# Recognizing a mixed polar and nonpolar surface on a (2Fe-2S)-binding protein

A surface that mixes charged and hydrophobic side chains poses a double problem: a binder must cover the nonpolar groups without stripping water from charges that then have no partner. A nanobody faced such a site on a bacterial (2Fe-2S)-binding protein, where leucines and methionines lie among glutamates and an arginine. All structures and outcomes here were computed by prediction, and none was measured in an experiment.

Target sequence: MPLLDVEGFGTIDADDGTRLVNAVRATGADIGHRCGGQAKCTTCRVTFSEGEPGPMTRAEYDKLAQTNALGDYRLACQIRVDRPMTVTPLMLAEEMGWDNPGPEPAADVEPEAQWHEREALASEE

Starting nanobody: QVQLVETGGGLVQPGGSLRLSCTASGFSIRRKRLTWYRQAPGKQRELVAVILPGGDEINYTDSVRGRFTISRDNTKNMVYLQMNSLKPEDTAVYYCNVNGSSSWGQGTQVTVSS

Co-folded model of the target and the binder:
């Protein structure tokens, strides 16, 4: 079970392949997921200090490219916990003044649970 | 190793202004979520303001909205709180915080008194 450390919220042992946004929620963090985990928002923003995976889903890559944020943060709803990770959630519902973080994300990655090298994603633009 | 030092507090009359500074050392604030909190005697720390790494998302608690402005200077590794139209209710020790860390500086005292 890979160890997930969420800065400000503590550490948990996550089942291998657990959706990162849901593992972060399991620590008690009110990380944003305003689109419900569809990569249509950026409220599930995290930064990594350890364990950042290289590949991205098409949805994550396209959203970060559209918002000119490639290299700035990752979308926790598009990442599985498959190695030791240390992350920091950037948008928390209480701090942002939202009534709630958004609709509960599904257990598995949506809209498509398939990861590609970033270079391959970039060349298909 | 992470250290935050708050400065700029003082005694001021109602309606006055102060600018608080928070200097970070031992790390870069560039990719960090930064917050100001305050704590009045006998009360819990409460959120005042938050600013995200790009400066693109900011929020304030309702009681300070329109009077206080949070900003950051990643080059100087500093975060600021400009406080205008100060009220006695703003009297507190002010703290900056990074990424929701459980590690706190000494804070800076703001006293608004006639």
């Amino acid at each position: 079970m890979p160890l997930l450390d969420v800065e400000g919220f503590g550490t948990i042992d996550a089942d291998d392949g657990t959706r990162l946004v849901n593992a972060v929620r399991a620590t008690g963090a009110d990380i944003g997921h305003r689109c419900g985990g569809q990569a249509k928002c950026t409220t599930c923003r995290v930064t990594f200090s350890e364990g950042e995976p290289g590949p991205m889903t098409r949805a994550e890559y396209d959203k970060l490219a559209q918002t000119n944020a490639l290299g700035d943060y990752r979308l926790a709803c598009q990442i599985r916990v498959d190695r030791p990770m240390t992350v920091t959630p950037l948008m928390l519902a209480e701090e942002m003044g939202w009534d709630n973080p958004g609709p509960e994300p599904a257990a598995d990655v949506e809209p498509e649970a398939q990861w590609h090298e970033r270079e391959a994603l970039a060349s298909e633009e | 190793q992470v250290q935050l030092v708050e400065t700029g507090g003082g005694l001021v009359q109602p309606g006055g202004s102060l600018r608080l500074s928070c200097t970070a050392s031992g790390f870069s604030i560039r990719r960090k979520r930064l917050t100001w909190y305050r704590q009045a005697p006998g009360k819990q720390r409460e959120l005042v303001a938050v600013i995200l790494p790009g400066g693109d998302e900011i929020n304030y608690t309702d009681s300070v909205r329109g009077r206080f402005t949070i900003s950051r200077d990643n080059t100087k590794n500093m975060v600021y709180l400009q406080m205008n139209s100060l009220k006695p209710e703003d009297t507190a020790v002010y703290y900056c915080n990074v990424n929701g860390s459980s590690s706190w500086g000494q804070g800076t005292q703001v006293t608004v008194s006639s």

Residues are numbered sequentially along each chain, without an antibody numbering scheme. Target residues are always labelled as such, and all others belong to the nanobody.

In the starting model, R33 of CDR1 formed a salt bridge with target E95. CDR2 lay against target R45, L90, M91, E95 and M96, and N99 of CDR3 hydrogen-bonded to target E7. Each mutant was made from, and compared with, the best design so far, called the reference.

## 1. I29V

I29V left the ranking essentially unchanged, and the reference was kept. Neither side chain at this CDR1 position made a lasting contact with the target, which probably explains why losing a methyl group was tolerated.

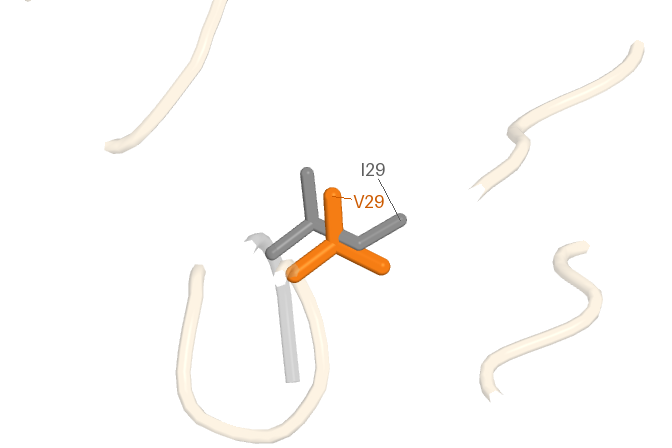
I29V is shown with the old side chain gray and the new one orange; target residues, blue in other close-ups, are too distant to be drawn. Throughout, dashed lines are the polar contacts of just the one model drawn; some don't hold up in repeat predictions, and the text doesn't count them.

## 2. R31L and N99L

The mutant carrying R31L and N99L underperformed in silico. In CDR1, R31 had only grazed the target, whereas L31 rested against target T47. In CDR3, L99 kept contact with target T88 and reached target F9 and P89, but gave up the hydrogen bond to target E7, which now paired with K32. The new contacts apparently did not repay the loss of polar groups, though neither mutation can be blamed alone.

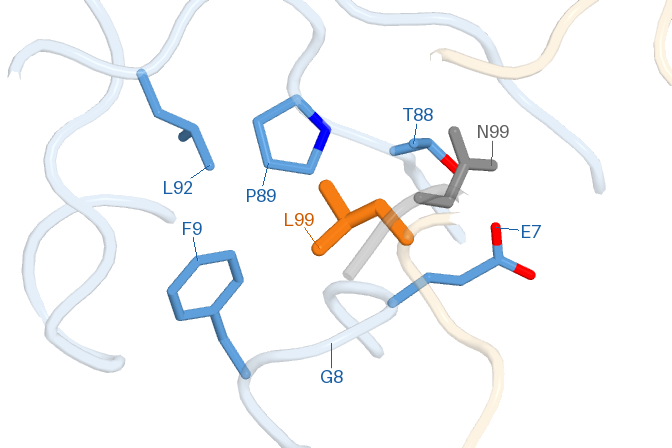
N99L is shown with target E7, F9, T88 and P89.

## 3. V50L and P53F

V50L with P53F was strongly disfavored by the calculation. In the reference's CDR2, V50 had touched target E95 and P53 had touched target L90. The mutant could not be placed reliably, so its contacts are unknown. Added bulk or the loss of proline's backbone constraint may have spoiled the fit.

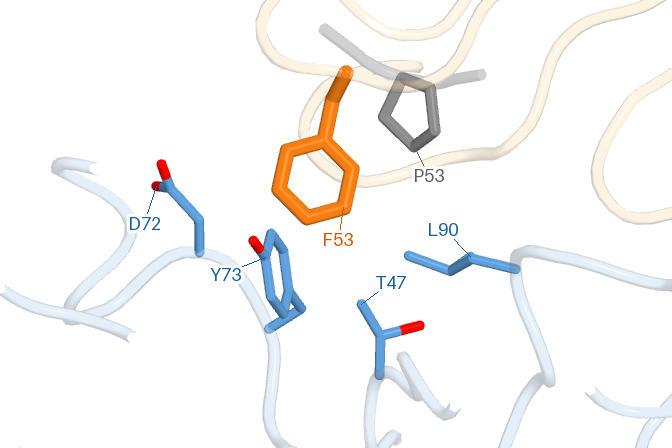
P53F is shown with target T47, D72, Y73 and L90.

## 4. T35K and G100Q

The combination of T35K and G100Q ranked higher and became the reference. T35 in CDR1 had scarcely reached target E95, but the longer, cationic lysine formed a salt bridge with it. In CDR3, G100 had only brushed target G8, whereas Q100 lay against target G8, F9 and L92 and also hydrogen-bonded to target E95.

Some packing was lost, between R33 and target E95 and between L52 and target L90. Giving the carboxylate complementary partners plausibly outweighed this, although the share of each mutation was not separated.

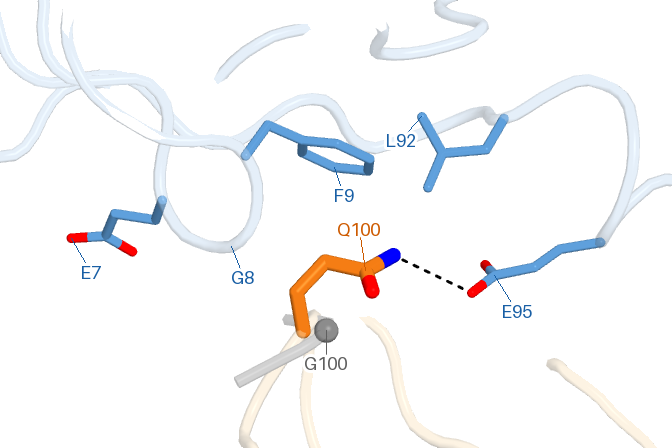
G100Q is shown with target E7, G8, F9, L92 and E95.

## 5. Q100H

With Q100H, the modelled interaction got weaker. Histidine still touched target G8 and F9, but lost the contact with target L92 and the hydrogen bond to target E95. Glutamine's flexible, amide-tipped chain seemed to span this part of the site better than a compact ring.

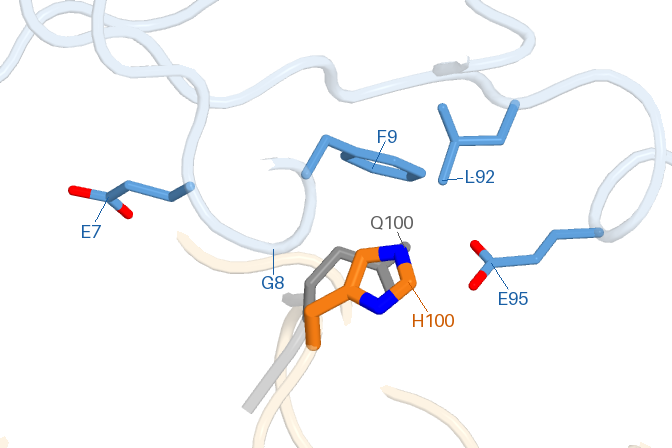
Q100H is shown with target G8, F9, L92 and E95.

## 6. D56Y and N59S

Together, D56Y and N59S were predicted to be very damaging. In CDR2, Y56 found no steady contact to replace the aspartate's salt bridge with target R45. L52 also left that arginine, and E57 moved toward it from target M91. S59, like asparagine, bonded to the backbone of target E95 and touched target M96. The visible disruption therefore centered on position 56, but a cost from serine could not be excluded.

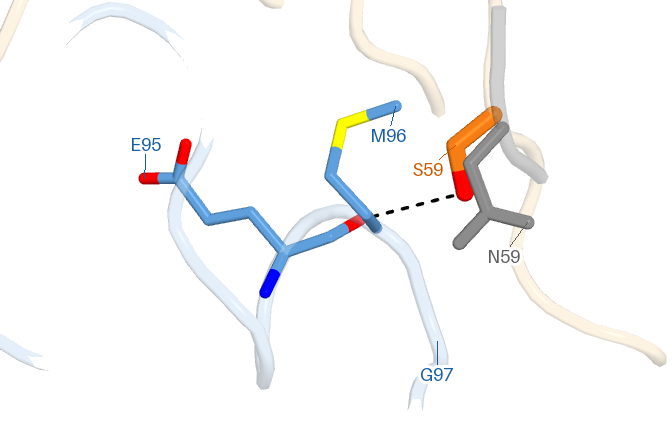
N59S is shown with target E95, M96 and G97.

## 7. R31Q and D56I

The R31Q and D56I mutant ranked lower. In this reference, R31 hydrogen-bonded to the backbone of target G71, while the shorter glutamine only skimmed target T47, D72 and L90. I56 lost the salt bridge to target R45, and L52 again parted from that residue. Either missing polar link could have contributed.

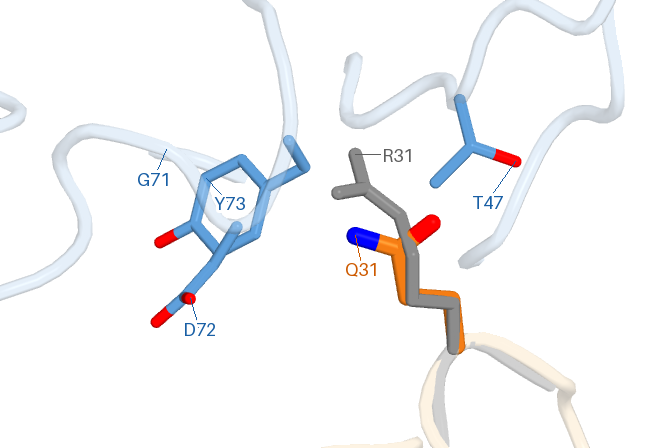
R31Q is shown with target T47, G71, D72 and Y73.

## 8. G54F

G54F outperformed the reference in silico and was carried forward. Glycine at this CDR2 position had made no stable contact, but phenylalanine settled against target T47, D72, Y73 and L90. Its broad ring probably covered nonpolar surface that had been left open.

The neighboring contacts changed too. L52 exchanged target R45 for target M96, E57 left target M91, and D56 lost its salt bridge with target R45. That ion pair was evidently dispensable once the ring was present.

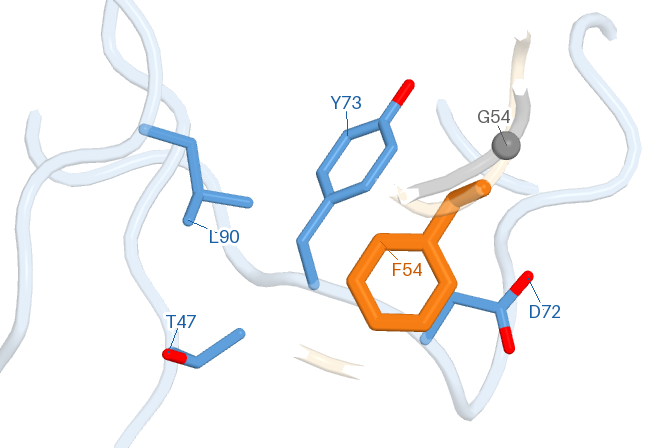
G54F is shown with target T47, D72, Y73 and L90.

## 9. R30S and R33I

R30S with R33I was favored by the calculation and became the reference. R30 in CDR1 had only a marginal contact with target D72, and serine had no steady one. I33 kept the packing against target L90 but gave up arginine's salt bridge to target E95 and hydrogen bond to the backbone of target P89. V50 also lost touch with target E95.

These losses do not explain the gain. Perhaps K35 had made another cation near target E95 redundant, leaving isoleucine a suitable neighbor for a leucine, but R30S could also have been responsible.

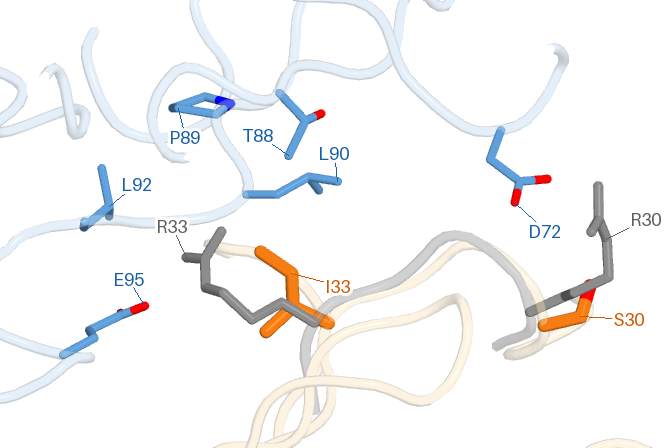
R33I and R30S are shown with target D72, P89, L90 and E95.

## 10. F54G

The reversion F54G ranked far lower. The ring's contacts with target T47, D72, Y73 and L90 vanished, and the nanobody shifted on the surface. R31 lost its hydrogen bond to the backbone of target D72, and Q100 left target G8 and F9. Such widespread effects suggested that F54 helped to orient the whole binder.

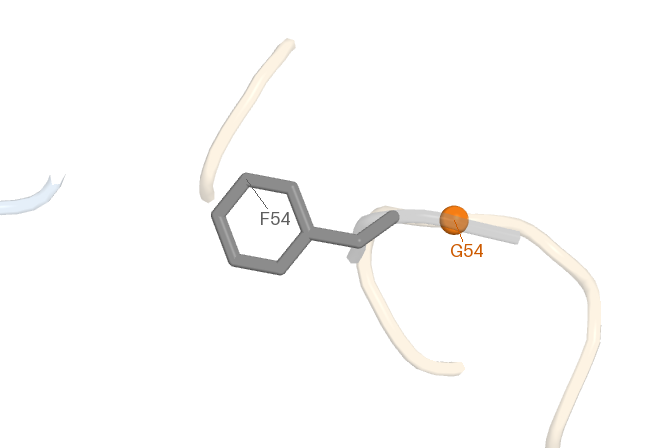
F54G is shown with the old binder laid onto the new pose and no target residue near enough to draw.

## 11. L52D and F54L

Pairing L52D with F54L made the modelled interaction much weaker. L52 had rested against target M91 and M96, and F54 against the patch around target Y73, but no dependable arrangement emerged for the mutant. A carboxylate beside methionines would be costly to desolvate, and leucine covers less surface than phenylalanine, so either mutation may have mattered.

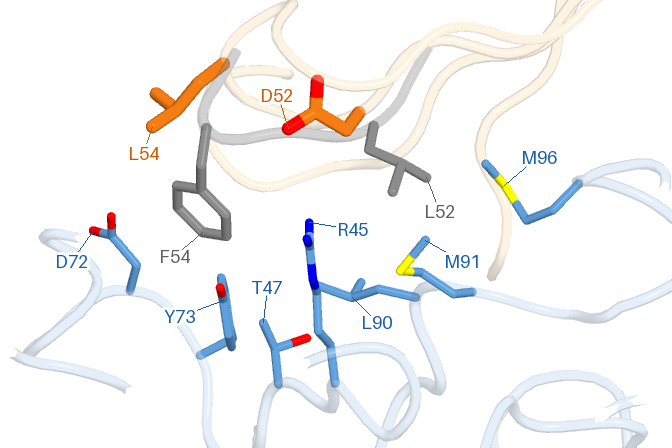
F54L and L52D are laid onto the earlier design's pose, beside target Y73, L90, M91 and M96.

## 12. N59L

N59L alone was predicted to be severely damaging. The asparagine had hydrogen-bonded to the backbone of target E95 and M96 while packing against the methionine. With leucine, the model found no convincing complex. Leucine is similar in size but has no polar side-chain group, which pointed to those hydrogen bonds as the important feature.

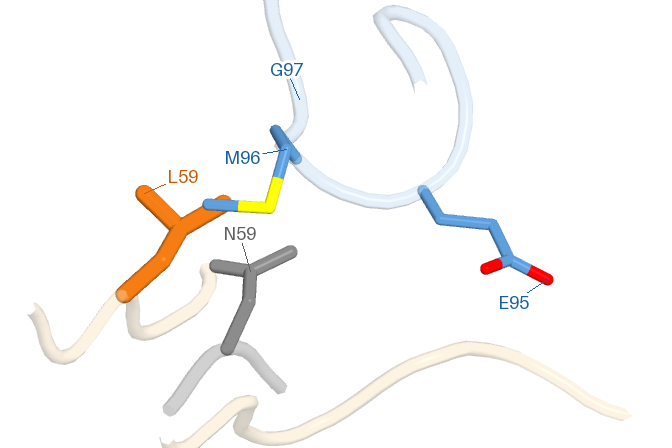
N59L is shown with target E95, M96 and G97.

## 13. P53R and N59D

The calculation strongly disfavored P53R with N59D. The mutant's position on the target was too uncertain to assign contacts. Arginine replaced the compact proline beside target L90 with a long, charged chain. Aspartate kept the shape of N59 but lacked its ability to donate hydrogen bonds to the target backbone. Both were plausible liabilities.

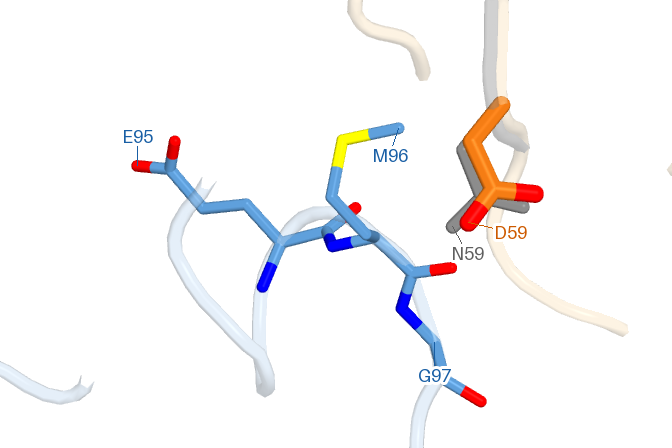
N59D is laid onto the earlier design's pose, beside target E95, M96 and G97.

## 14. R31A

R31A underperformed by a wide margin in silico. Arginine had hydrogen-bonded to the backbone of target G71 and D72, whereas alanine made no lasting contact. The binder moved, separating F54 from target T47 and Q100 from target G8. Although peripheral in the starting design, R31 appeared to have become an anchor.

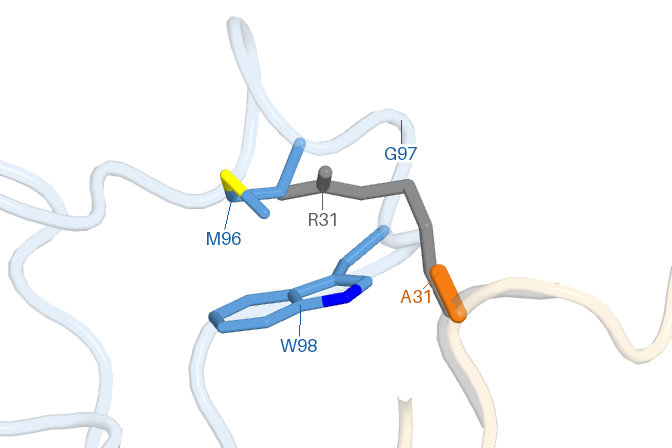
R31A is shown with the old binder laid onto the new pose, beside target M96, G97 and W98.

## 15. I33R and Q100H

I33R combined with Q100H ranked lower. Arginine recovered its salt bridge to target E95, its bond to the backbone of target P89 and its contact with target L92, and V50 again touched target E95. H100 stayed against target G8 and F9 but lost target E7 and the hydrogen bond to target E95. Because Q100H had already been unfavorable alone, this result did not establish that R33 was harmful.

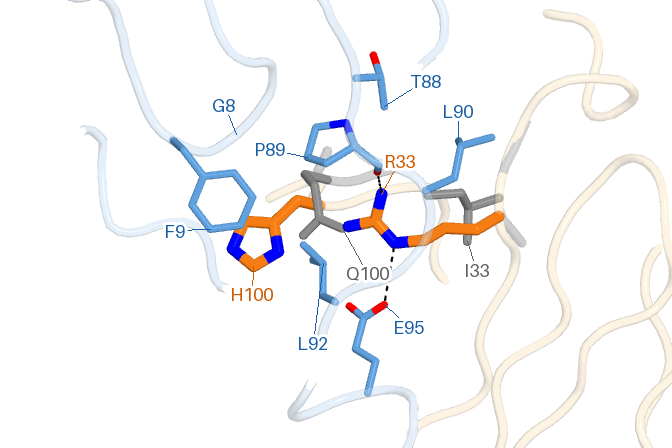
Q100H and I33R are shown with target G8, F9, P89, L90, L92 and E95.

## 16. I33D and K35R

With I33D and K35R, the modelled interaction became far weaker. I33 had touched target L90 and K35 had paired with target E95, but the mutant had no well-defined placement. Aspartate may have suited neither the leucine nor the nearby glutamate, while arginine kept lysine's charge in a bulkier form. Their effects could not be separated.

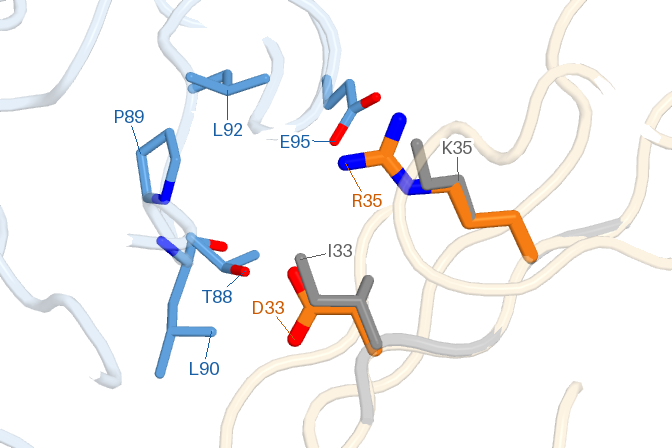
K35R and I33D are laid onto the earlier design's pose, beside target L90, L92 and E95.

## 17. D56E and N99L

The mutant with D56E and N99L ranked far below the reference, and its complex could not be modelled with confidence. D56 no longer had a steady target contact, whereas N99 hydrogen-bonded to target E7 and touched target T88. Loss of the amide was the likelier cause, in keeping with mutant 2, although N99L was never tested alone.

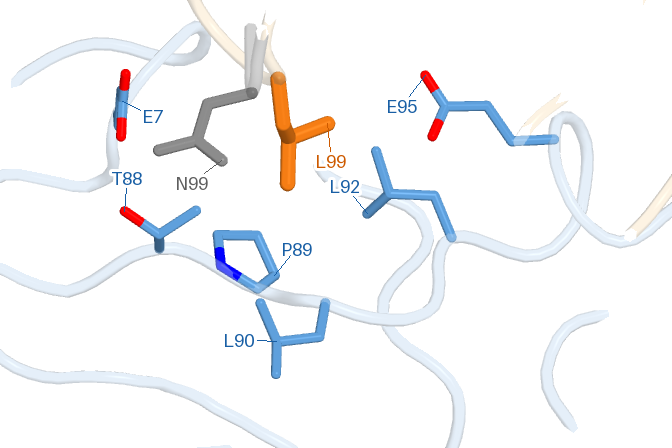
N99L is laid onto the earlier design's pose, beside target E7, T88 and P89.

## What this target asks of a binder

The best design was mutant 9, which carried R30S, R33I, T35K, G54F and G100Q. It ranked far above the starting nanobody, and its interface was predicted with confidence.

Final sequence: QVQLVETGGGLVQPGGSLRLSCTASGFSISRKILKWYRQAPGKQRELVAVILPFGDEINYTDSVRGRFTISRDNTKNMVYLQMNSLKPEDTAVYYCNVNQSSSWGQGTQVTVSS

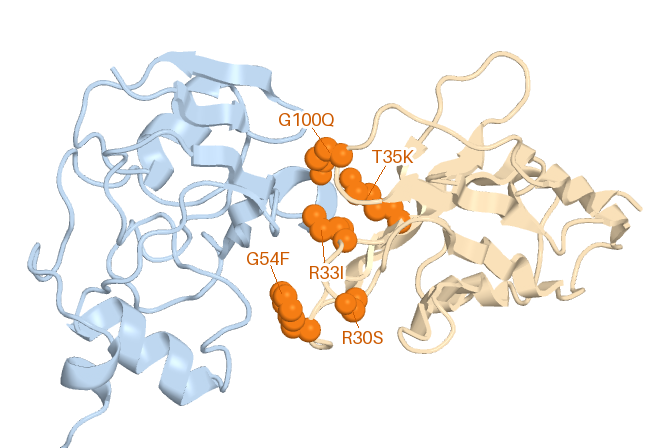
The final complex is shown with the target pale blue, the binder pale orange and the side chains that differ from the start as orange spheres.

The predictions favor hydrophobic packing surrounded by well-placed hydrogen-bond donors. Single mutations give the clearest support to phenylalanine at 54 against target T47, D72, Y73 and L90, arginine at 31 for the backbone of target G71 and D72, asparagine at 59 for the backbone of target E95 and M96, and glutamine at 100 reaching target E95.

Paired mutations point, less certainly, to lysine at 35 beside target E95, asparagine at 99 beside target E7, and nonpolar I33, L52 and P53 over target L90, M91 and M96. Salt bridges from positions 33 and 56 were not needed in the best model.

The calculations argue against removing the side chains at 31 or 54, replacing the interface amides with leucine or Q100 with histidine, and probably against adding charge at 52 or 53 or an acid at 33.